Scientist: A loop glutamate on the target sits between arginines from both antibody chains. The target is a transcription regulator AsnC/Lrp ligand binding domain-containing protein: MAQAYVLLKVTPGYERNIVKELKDLPEVEDINELYGEWDIITKASVERIEDLDALLSEKMRKIEGVTLTSTMIVAEYKY

The starting binder is an antibody Fv: VH: DVQLQESGPGLVKPSQSLSLTCSVTGYSITDDDQWNWIRQFPGNKLEWMGYIYDDGEADYNPSLKNRVSITRDTSKNQFFLKLNSVTAEDTARYYCTRRYSKFDYWGQGTLVTVSA VL: DIVMTQSQKFMSTSVGDRVSITCKASQNVDNVLAWYQQKPGQSPKLLIYSASRRHTGVPDRFTGSGSGTDFTLTINNMKSEDLADYFCQQRFQLPRTFGAGTKLELK

Computed backbone of the complex, before any changes:
């Protein structure tokens, strides 16, 4: 089990559609719109860290209107 | 198996309203966005007319100058096009589509002729 | 409105050729550009979305390239079934607009 936060930069006006596509992904747990340089942050869980690469390249980045992603893997230790 | 099918009168007189129905099978229109009407004129030019969201709101091509409305009946899984005050320039093949990202579903299109 | 220009109305080609169809946007559309193929008596069919992503079932000989304002659809090893009209569409902003199309014909 691995968790990551994925920041997305999106084409203006596509936010609603991208959020809906992200909600349909079984790996996605949480979605928030942001102010600033990034437009959306989402939290994803995958069974193996290797599966994260496929989630990004084959699913998230293929959503029309997604222009850039940045991924931050959750450290195993939590307070 | 998502299928879209257009239906409606093939002949409309000038100044009247054009009304078309898109019947959707294999998918609920409330589960997704961007249910579109697109028309193709003689000479093959394509024009996006508008789309309806899953909540029933719509966006329209401003070139249609508020002559267009797109509505739906979720109990029948159908969405509709109404185009008011038609002229011969509105003669076209009208398509309903669900087109976003990897999704590409089009009806066969229905020819609507505007003639006296 | 963003005007999409396909400067070639007609292109003559032969089976086996490499064919490039161009599309120019009047302003930046990032990569939010689709290509459609339409054969006589059929509805348009998606070939490429997001400028370079092939739709499911589209043969590898179709490739899309470009971003911003200049886009190209390339057909490598042209086949007779590829004779059709080809349209670009920007999907970057509303209203979504199409190019006027390019008809691919045999020499």

Colleague: That is Glu64, salt-bridged to HC Arg99 and LC Arg91. HC and LC mark the binder's heavy and light chains, each numbered sequentially; unlabelled residues are the target's. All structures and outcomes here are computed predictions, plausible but untested by experiment.

Scientist: With glycine in place of HC Tyr100 and asparagine in place of LC Arg53, does the binder hold on any differently?

Colleague: Yes, it is predicted to hold on better, so both mutations stay. Glycine gives up tyrosine's contacts with Tyr14, Asn17, Glu21 and Glu64, and asparagine only grazes Lys62. HC Ser101 loses hydrogen bonds to Lys62 and Glu64, while HC Asp32 meets Lys20. These losses hardly explain a gain; perhaps crowding eases, or repulsion from Lys62.

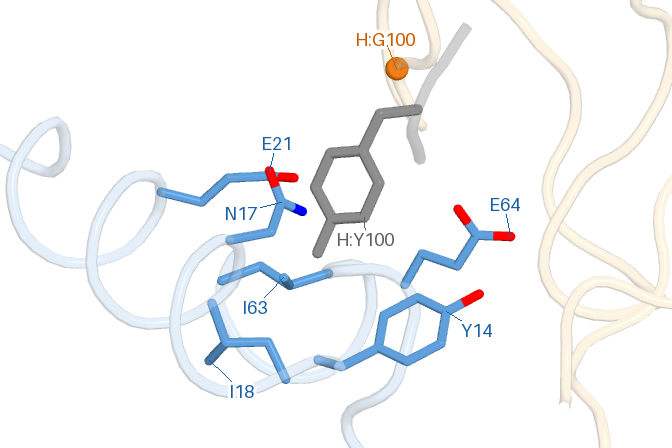
Glycine in place of HC Tyr100, old in gray and new in orange, with target residues including Tyr14, Glu21 and Glu64 in blue. The close-ups each come from a single predicted structure, whose polar contacts are dashed; the description keeps to bonds found in a majority of the models.

Scientist: How would binding shift with leucine in place of LC Phe92 and tyrosine in place of LC Arg96?

Colleague: It is predicted to weaken, so the pair is dropped. Leucine only brushes Thr11, where phenylalanine packs, and LC Val32 loses Glu64. Neither residue at LC 96 makes lasting contact, and the cause is unclear.

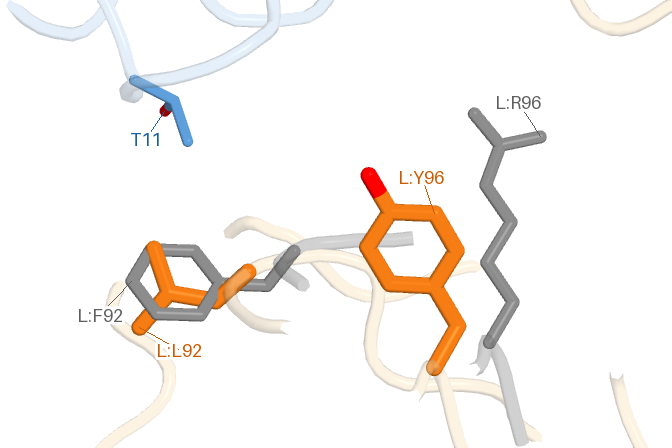
Leucine in place of LC Phe92 and tyrosine in place of LC Arg96, with Thr11.

Scientist: True or false: asparagine in place of HC Ser101, with serine in place of LC Tyr49, weakens binding.

Colleague: True, by prediction, and neither stays. Asparagine keeps the Glu21 hydrogen bond and adds contacts with Ile63 and Lys62, but the framework tyrosine's bond to the Lys62 backbone disappears. That loss or asparagine's extra bulk could be responsible.

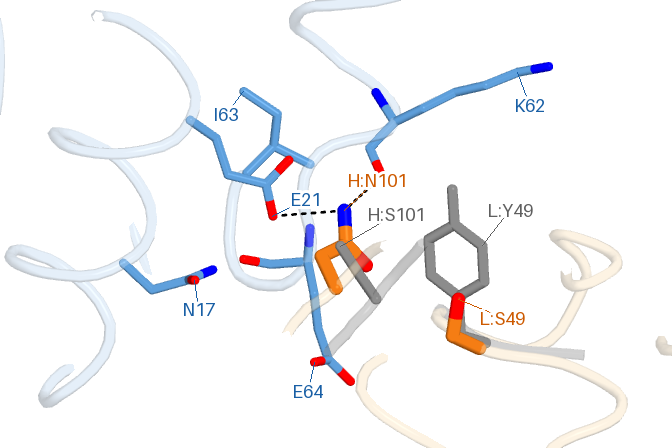
Asparagine in place of HC Ser101 and serine in place of LC Tyr49, with Glu21, Lys62 and Glu64.

Scientist: What's the verdict on histidine in place of LC Asp30, tyrosine in place of LC Asn53 and tryptophan in place of LC Phe92?

Colleague: Unfavourable, with far weaker predicted binding. The originals lie by Thr11, Thr67 and Lys62. Larger rings might crowd them, but the variant cannot be placed reliably.

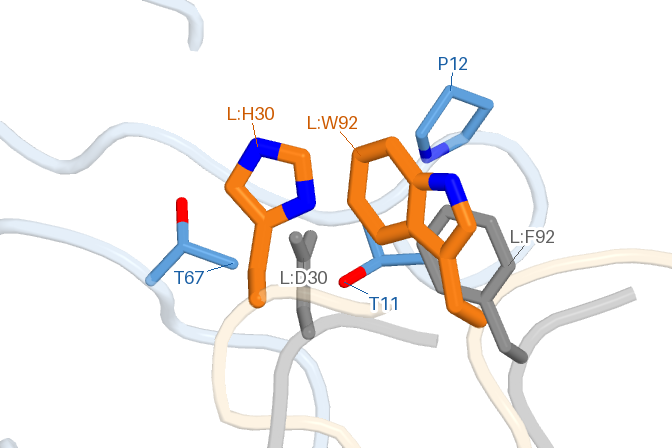
Tryptophan in place of LC Phe92 and histidine in place of LC Asp30, with Thr11, Pro12 and Thr67.

Scientist: Does the hold change with glutamine in place of HC Asp55, asparagine in place of LC Val32 and tyrosine in place of LC Asn53?

Colleague: Not really; predicted binding is similar, and the best design so far stands. Glutamine loses the Arg16 salt bridge. Asparagine hydrogen-bonds to Thr11 but leaves Tyr14 and Glu64, while tyrosine rests against Arg61 and Lys62. Gains and losses may cancel.

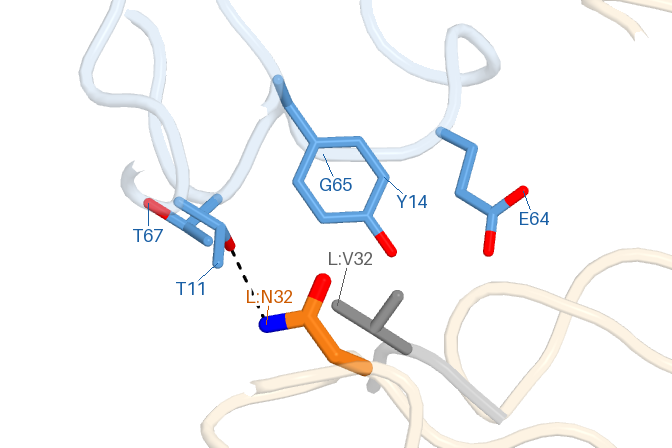
Asparagine in place of LC Val32, with Thr11, Tyr14 and Glu64.

Scientist: How would binding respond to arginine in place of HC Asp32 and asparagine in place of HC Asp54?

Colleague: It is expected to weaken greatly, and no dependable arrangement emerges. The aspartates meet Lys20 and Arg16 respectively, so making this region more positive probably suits those basic partners poorly.

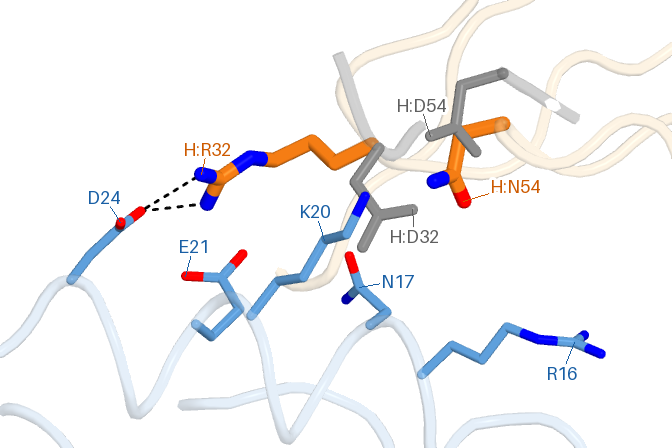
Arginine in place of HC Asp32 and asparagine in place of HC Asp54, with Arg16 and Lys20.

Scientist: True or false: tyrosine in place of HC Asp32, with asparagine in place of LC Arg91, makes a weaker binder.

Colleague: True, as modelled. Tyrosine only skims Lys20. Asparagine keeps the backbone bond to Tyr14, but trades arginine's packing and salt bridge at Glu64 for a hydrogen bond, probably a poorer match for a carboxylate.

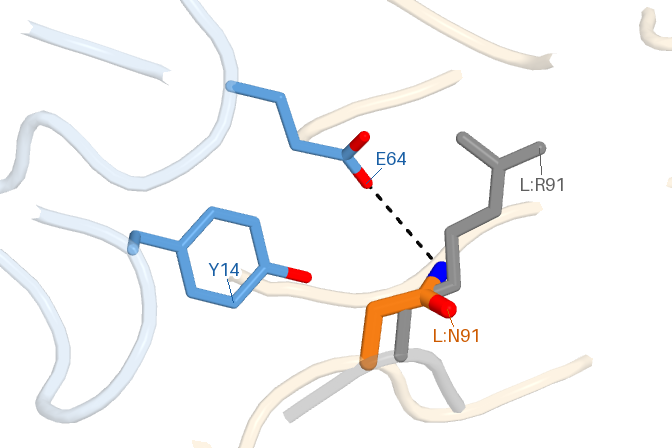
Asparagine in place of LC Arg91, with Tyr14 and Glu64.

Scientist: What's the verdict on glutamate in place of HC Asp55 and lysine in place of HC Ser101?

Colleague: Unfavourable: computed binding falls steeply. Glutamate misses Arg16 despite keeping the charge. Lysine forms a salt bridge with Asp24 but abandons serine's Glu21 hydrogen bond and Glu64 packing, so length may matter.

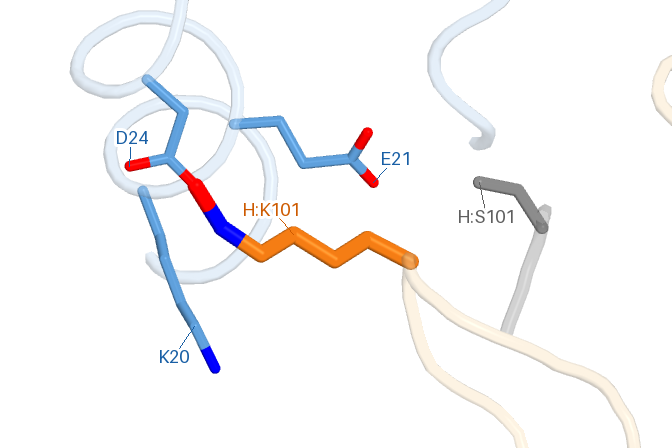
Lysine in place of HC Ser101, with Lys20, Glu21 and Asp24, the old binder laid onto the new pose.

Scientist: With tryptophan in place of LC Val32 and tyrosine in place of LC Arg91, is the hold any different?

Colleague: Yes, it is predicted to be far weaker, with no trustworthy placement. Both originals touch Tyr14 and Glu64. The rings may overfill that space, and tyrosine cannot supply the salt bridge.

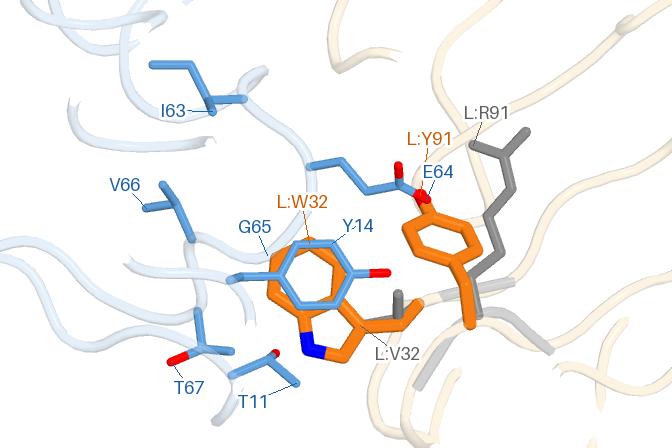
Tryptophan in place of LC Val32 and tyrosine in place of LC Arg91, laid onto the earlier pose, with Thr11, Tyr14 and Glu64.

Scientist: How would binding shift with tyrosine in place of HC Phe103, leucine in place of LC Val32 and tyrosine in place of LC Arg96?

Colleague: It is predicted to strengthen, and all three carry forward. Leucine packs against Thr11, Tyr14 and Glu64 as valine does, perhaps more snugly. The other positions make no lasting contact before or after, though they could contribute indirectly.

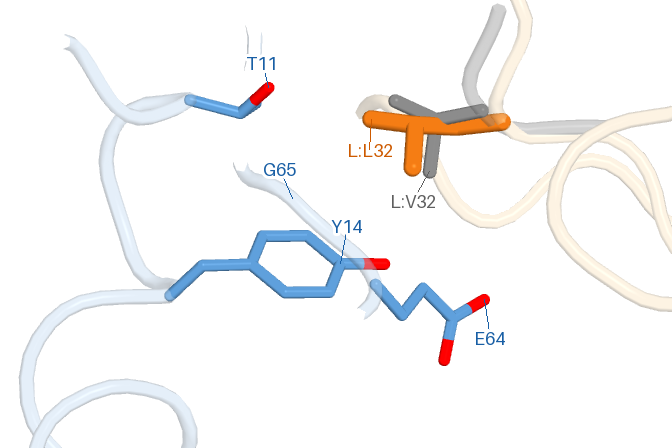
Leucine in place of LC Val32, with Thr11, Tyr14 and Glu64.

Scientist: True or false: serine in place of HC Ala58, with leucine in place of LC Phe92, weakens binding.

Colleague: False, predicted binding strengthens, making this the best design so far. HC 58 stays off the target, and phenylalanine's Thr11 packing becomes glancing contact with Thr11 and Tyr14. The contacts don't explain the gain. Both mutations dropped in the second step are now present, so context apparently matters.

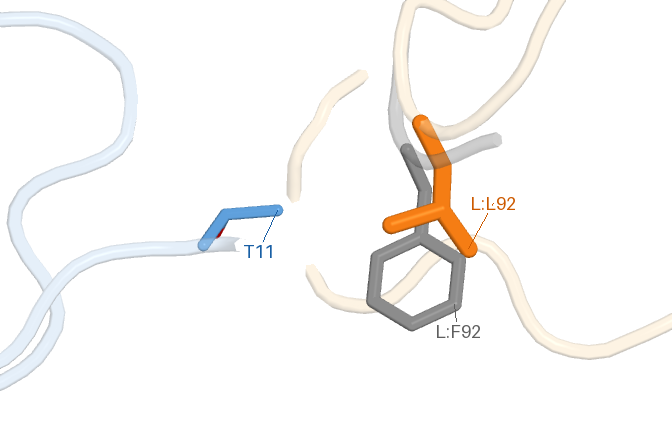
Leucine in place of LC Phe92, with Thr11.

Scientist: What's the verdict on glycine in place of HC Asp32 and tyrosine in place of HC Asp59?

Colleague: Unfavourable, with weaker predicted binding. HC Asp32 by now forms a salt bridge with Arg16; that goes, as does the one from HC Glu57. HC 59 makes no stable contact either way, so lost charge pairing is the likelier cause.

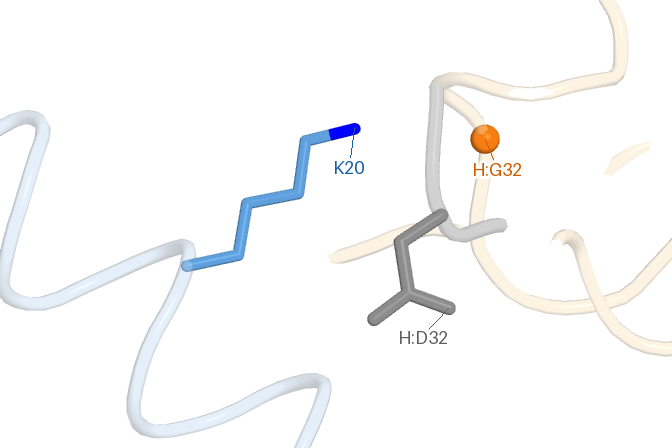
Glycine in place of HC Asp32, with Lys20, the old binder laid onto the new pose.

Scientist: Does the hold change with phenylalanine in place of both HC Tyr103 and LC Asn53?

Colleague: Not really, by prediction, so neither is kept. HC 103 remains out of contact. LC Phe53 leans on Lys62, which asparagine only grazes, and HC Asp33 pairs with Lys20, without evident net benefit.

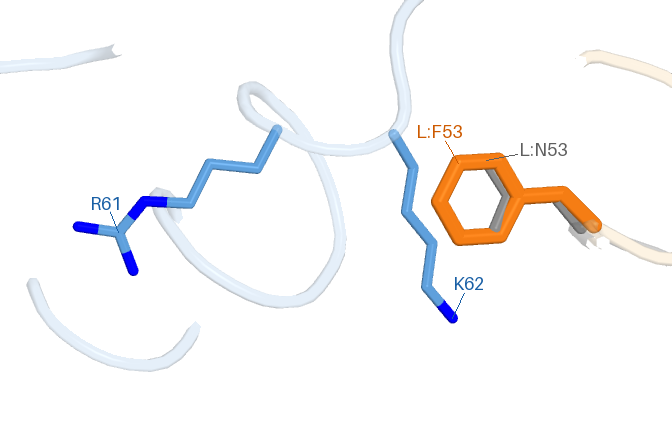
Phenylalanine in place of LC Asn53, with Arg61 and Lys62.

Scientist: How would binding shift with glutamate in place of HC Arg99 and histidine in place of HC Ser101?

Colleague: It is expected to weaken sharply. Glutamate loses arginine's hydrogen bond to Tyr14 and may be repelled by Glu64. Histidine still bonds to Glu21 but no longer packs against Glu64.

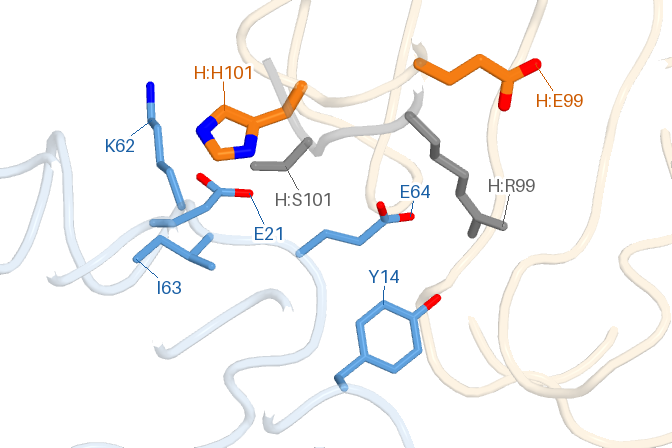
Histidine in place of HC Ser101 and glutamate in place of HC Arg99, with Tyr14, Glu21 and Glu64.

Scientist: True or false: tryptophan in place of HC Asp31, lysine in place of HC Ser101 and tyrosine in place of LC Arg91 weaken binding.

Colleague: True, and the predicted drop is large, leaving the new contacts uncertain. The aspartate merely brushes Lys20, whereas serine bonds to Glu21 and arginine to Glu64, so replacing those two plausibly costs more.

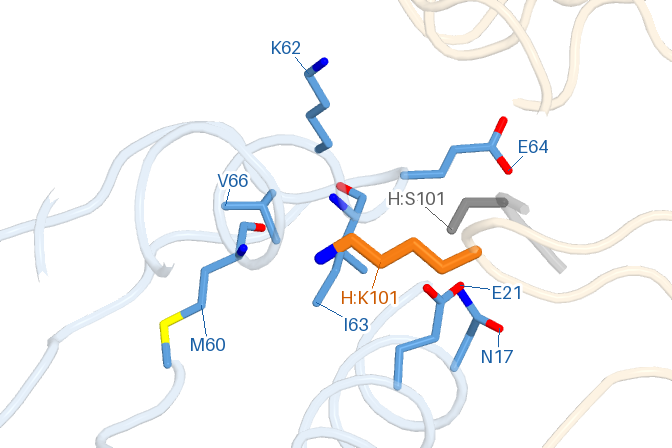
Lysine in place of HC Ser101, laid onto the earlier pose, with Glu21, Ile63 and Glu64.

Scientist: What's the verdict on phenylalanine in place of HC Tyr103, isoleucine in place of LC Leu32 and arginine in place of LC Tyr96?

Colleague: Unfavourable: modelled binding weakens. Isoleucine keeps Tyr14 but loses Thr11, perhaps because it branches differently. The other mutations undo earlier changes at positions without stable contacts, and may share the blame.

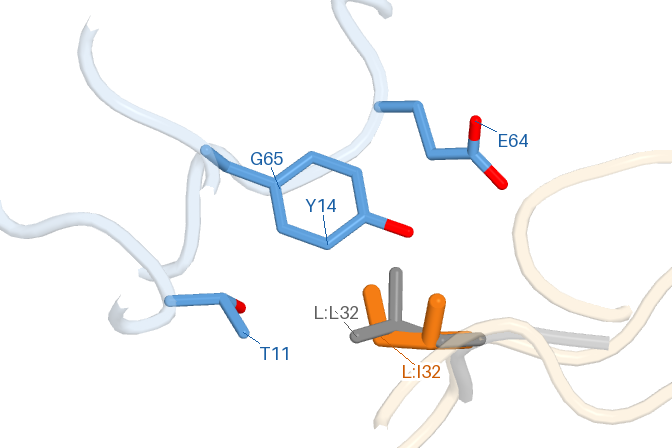
Isoleucine in place of LC Leu32, with Thr11 and Tyr14.

Scientist: With methionine in place of LC Leu32 and leucine in place of LC Arg91, does the binder hold differently?

Colleague: Yes, it is predicted to lose much of its hold. Methionine retains Thr11 and Tyr14 and adds Gly65. LC Leu91 preserves the backbone bond to Tyr14 but forfeits the Glu64 packing and salt bridge, probably the main cost.

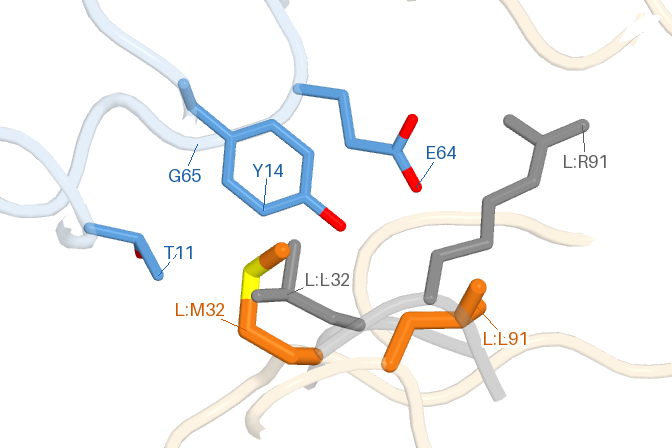
Methionine in place of LC Leu32 and leucine in place of LC Arg91, with Thr11, Tyr14 and Glu64.

Scientist: How would binding respond to alanine in place of HC Asp55 and leucine in place of HC Ser101?

Colleague: It is predicted to weaken greatly. Leucine touches Glu21 and Glu64 without serine's hydrogen bonds, and Arg16 loses HC Asp55, HC Asp32 and HC Tyr53. Both regions may contribute.

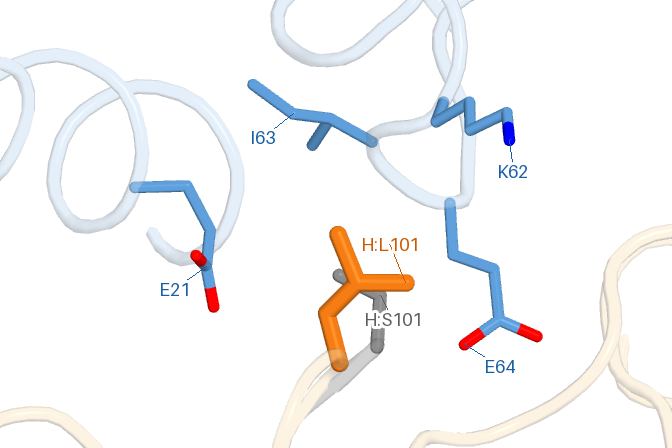
Leucine in place of HC Ser101, with Glu21 and Glu64.

Scientist: Which design is best overall?

Colleague: The one from the eleventh step, carrying HC Ser58, HC Gly100, HC Tyr103, LC Leu32, LC Asn53, LC Leu92 and LC Tyr96. It is predicted to bind far better than the start, with moderate confidence in its interface: VH: DVQLQESGPGLVKPSQSLSLTCSVTGYSITDDDQWNWIRQFPGNKLEWMGYIYDDGESDYNPSLKNRVSITRDTSKNQFFLKLNSVTAEDTARYYCTRRGSKYDYWGQGTLVTVSA VL: DIVMTQSQKFMSTSVGDRVSITCKASQNVDNLLAWYQQKPGQSPKLLIYSASNRHTGVPDRFTGSGSGTDFTLTINNMKSEDLADYFCQQRLQLPYTFGAGTKLELK

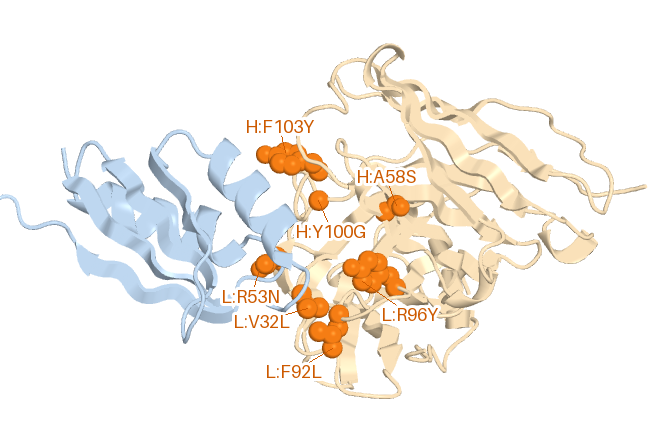
The final complex, target pale blue and binder pale orange, with changed side chains as orange spheres.

Scientist: So what does this target want?

Colleague: Mutations come in groups, so individual roles are inferences. The predictions favour arginine at LC 91 to pair with Glu64, arginine at HC 99 to bond to Tyr14, and a small polar serine at HC 101 for Glu21, beside glycine at HC 100. They favour an aliphatic leucine at LC 32 against Thr11 and Tyr14, and tyrosine at LC 49 for the Lys62 backbone. Around Arg16 they favour HC Tyr53 and acidic side chains at HC 32, 54, 55 and 57, although HC 55 seems negotiable. LC 53 accepts neutral residues, including rings.

They disfavour enlarging HC Ser101, removing the charge of LC Arg91, crowding LC 32 and LC 91 with rings, and making the surface facing Arg16 and Lys20 more positive.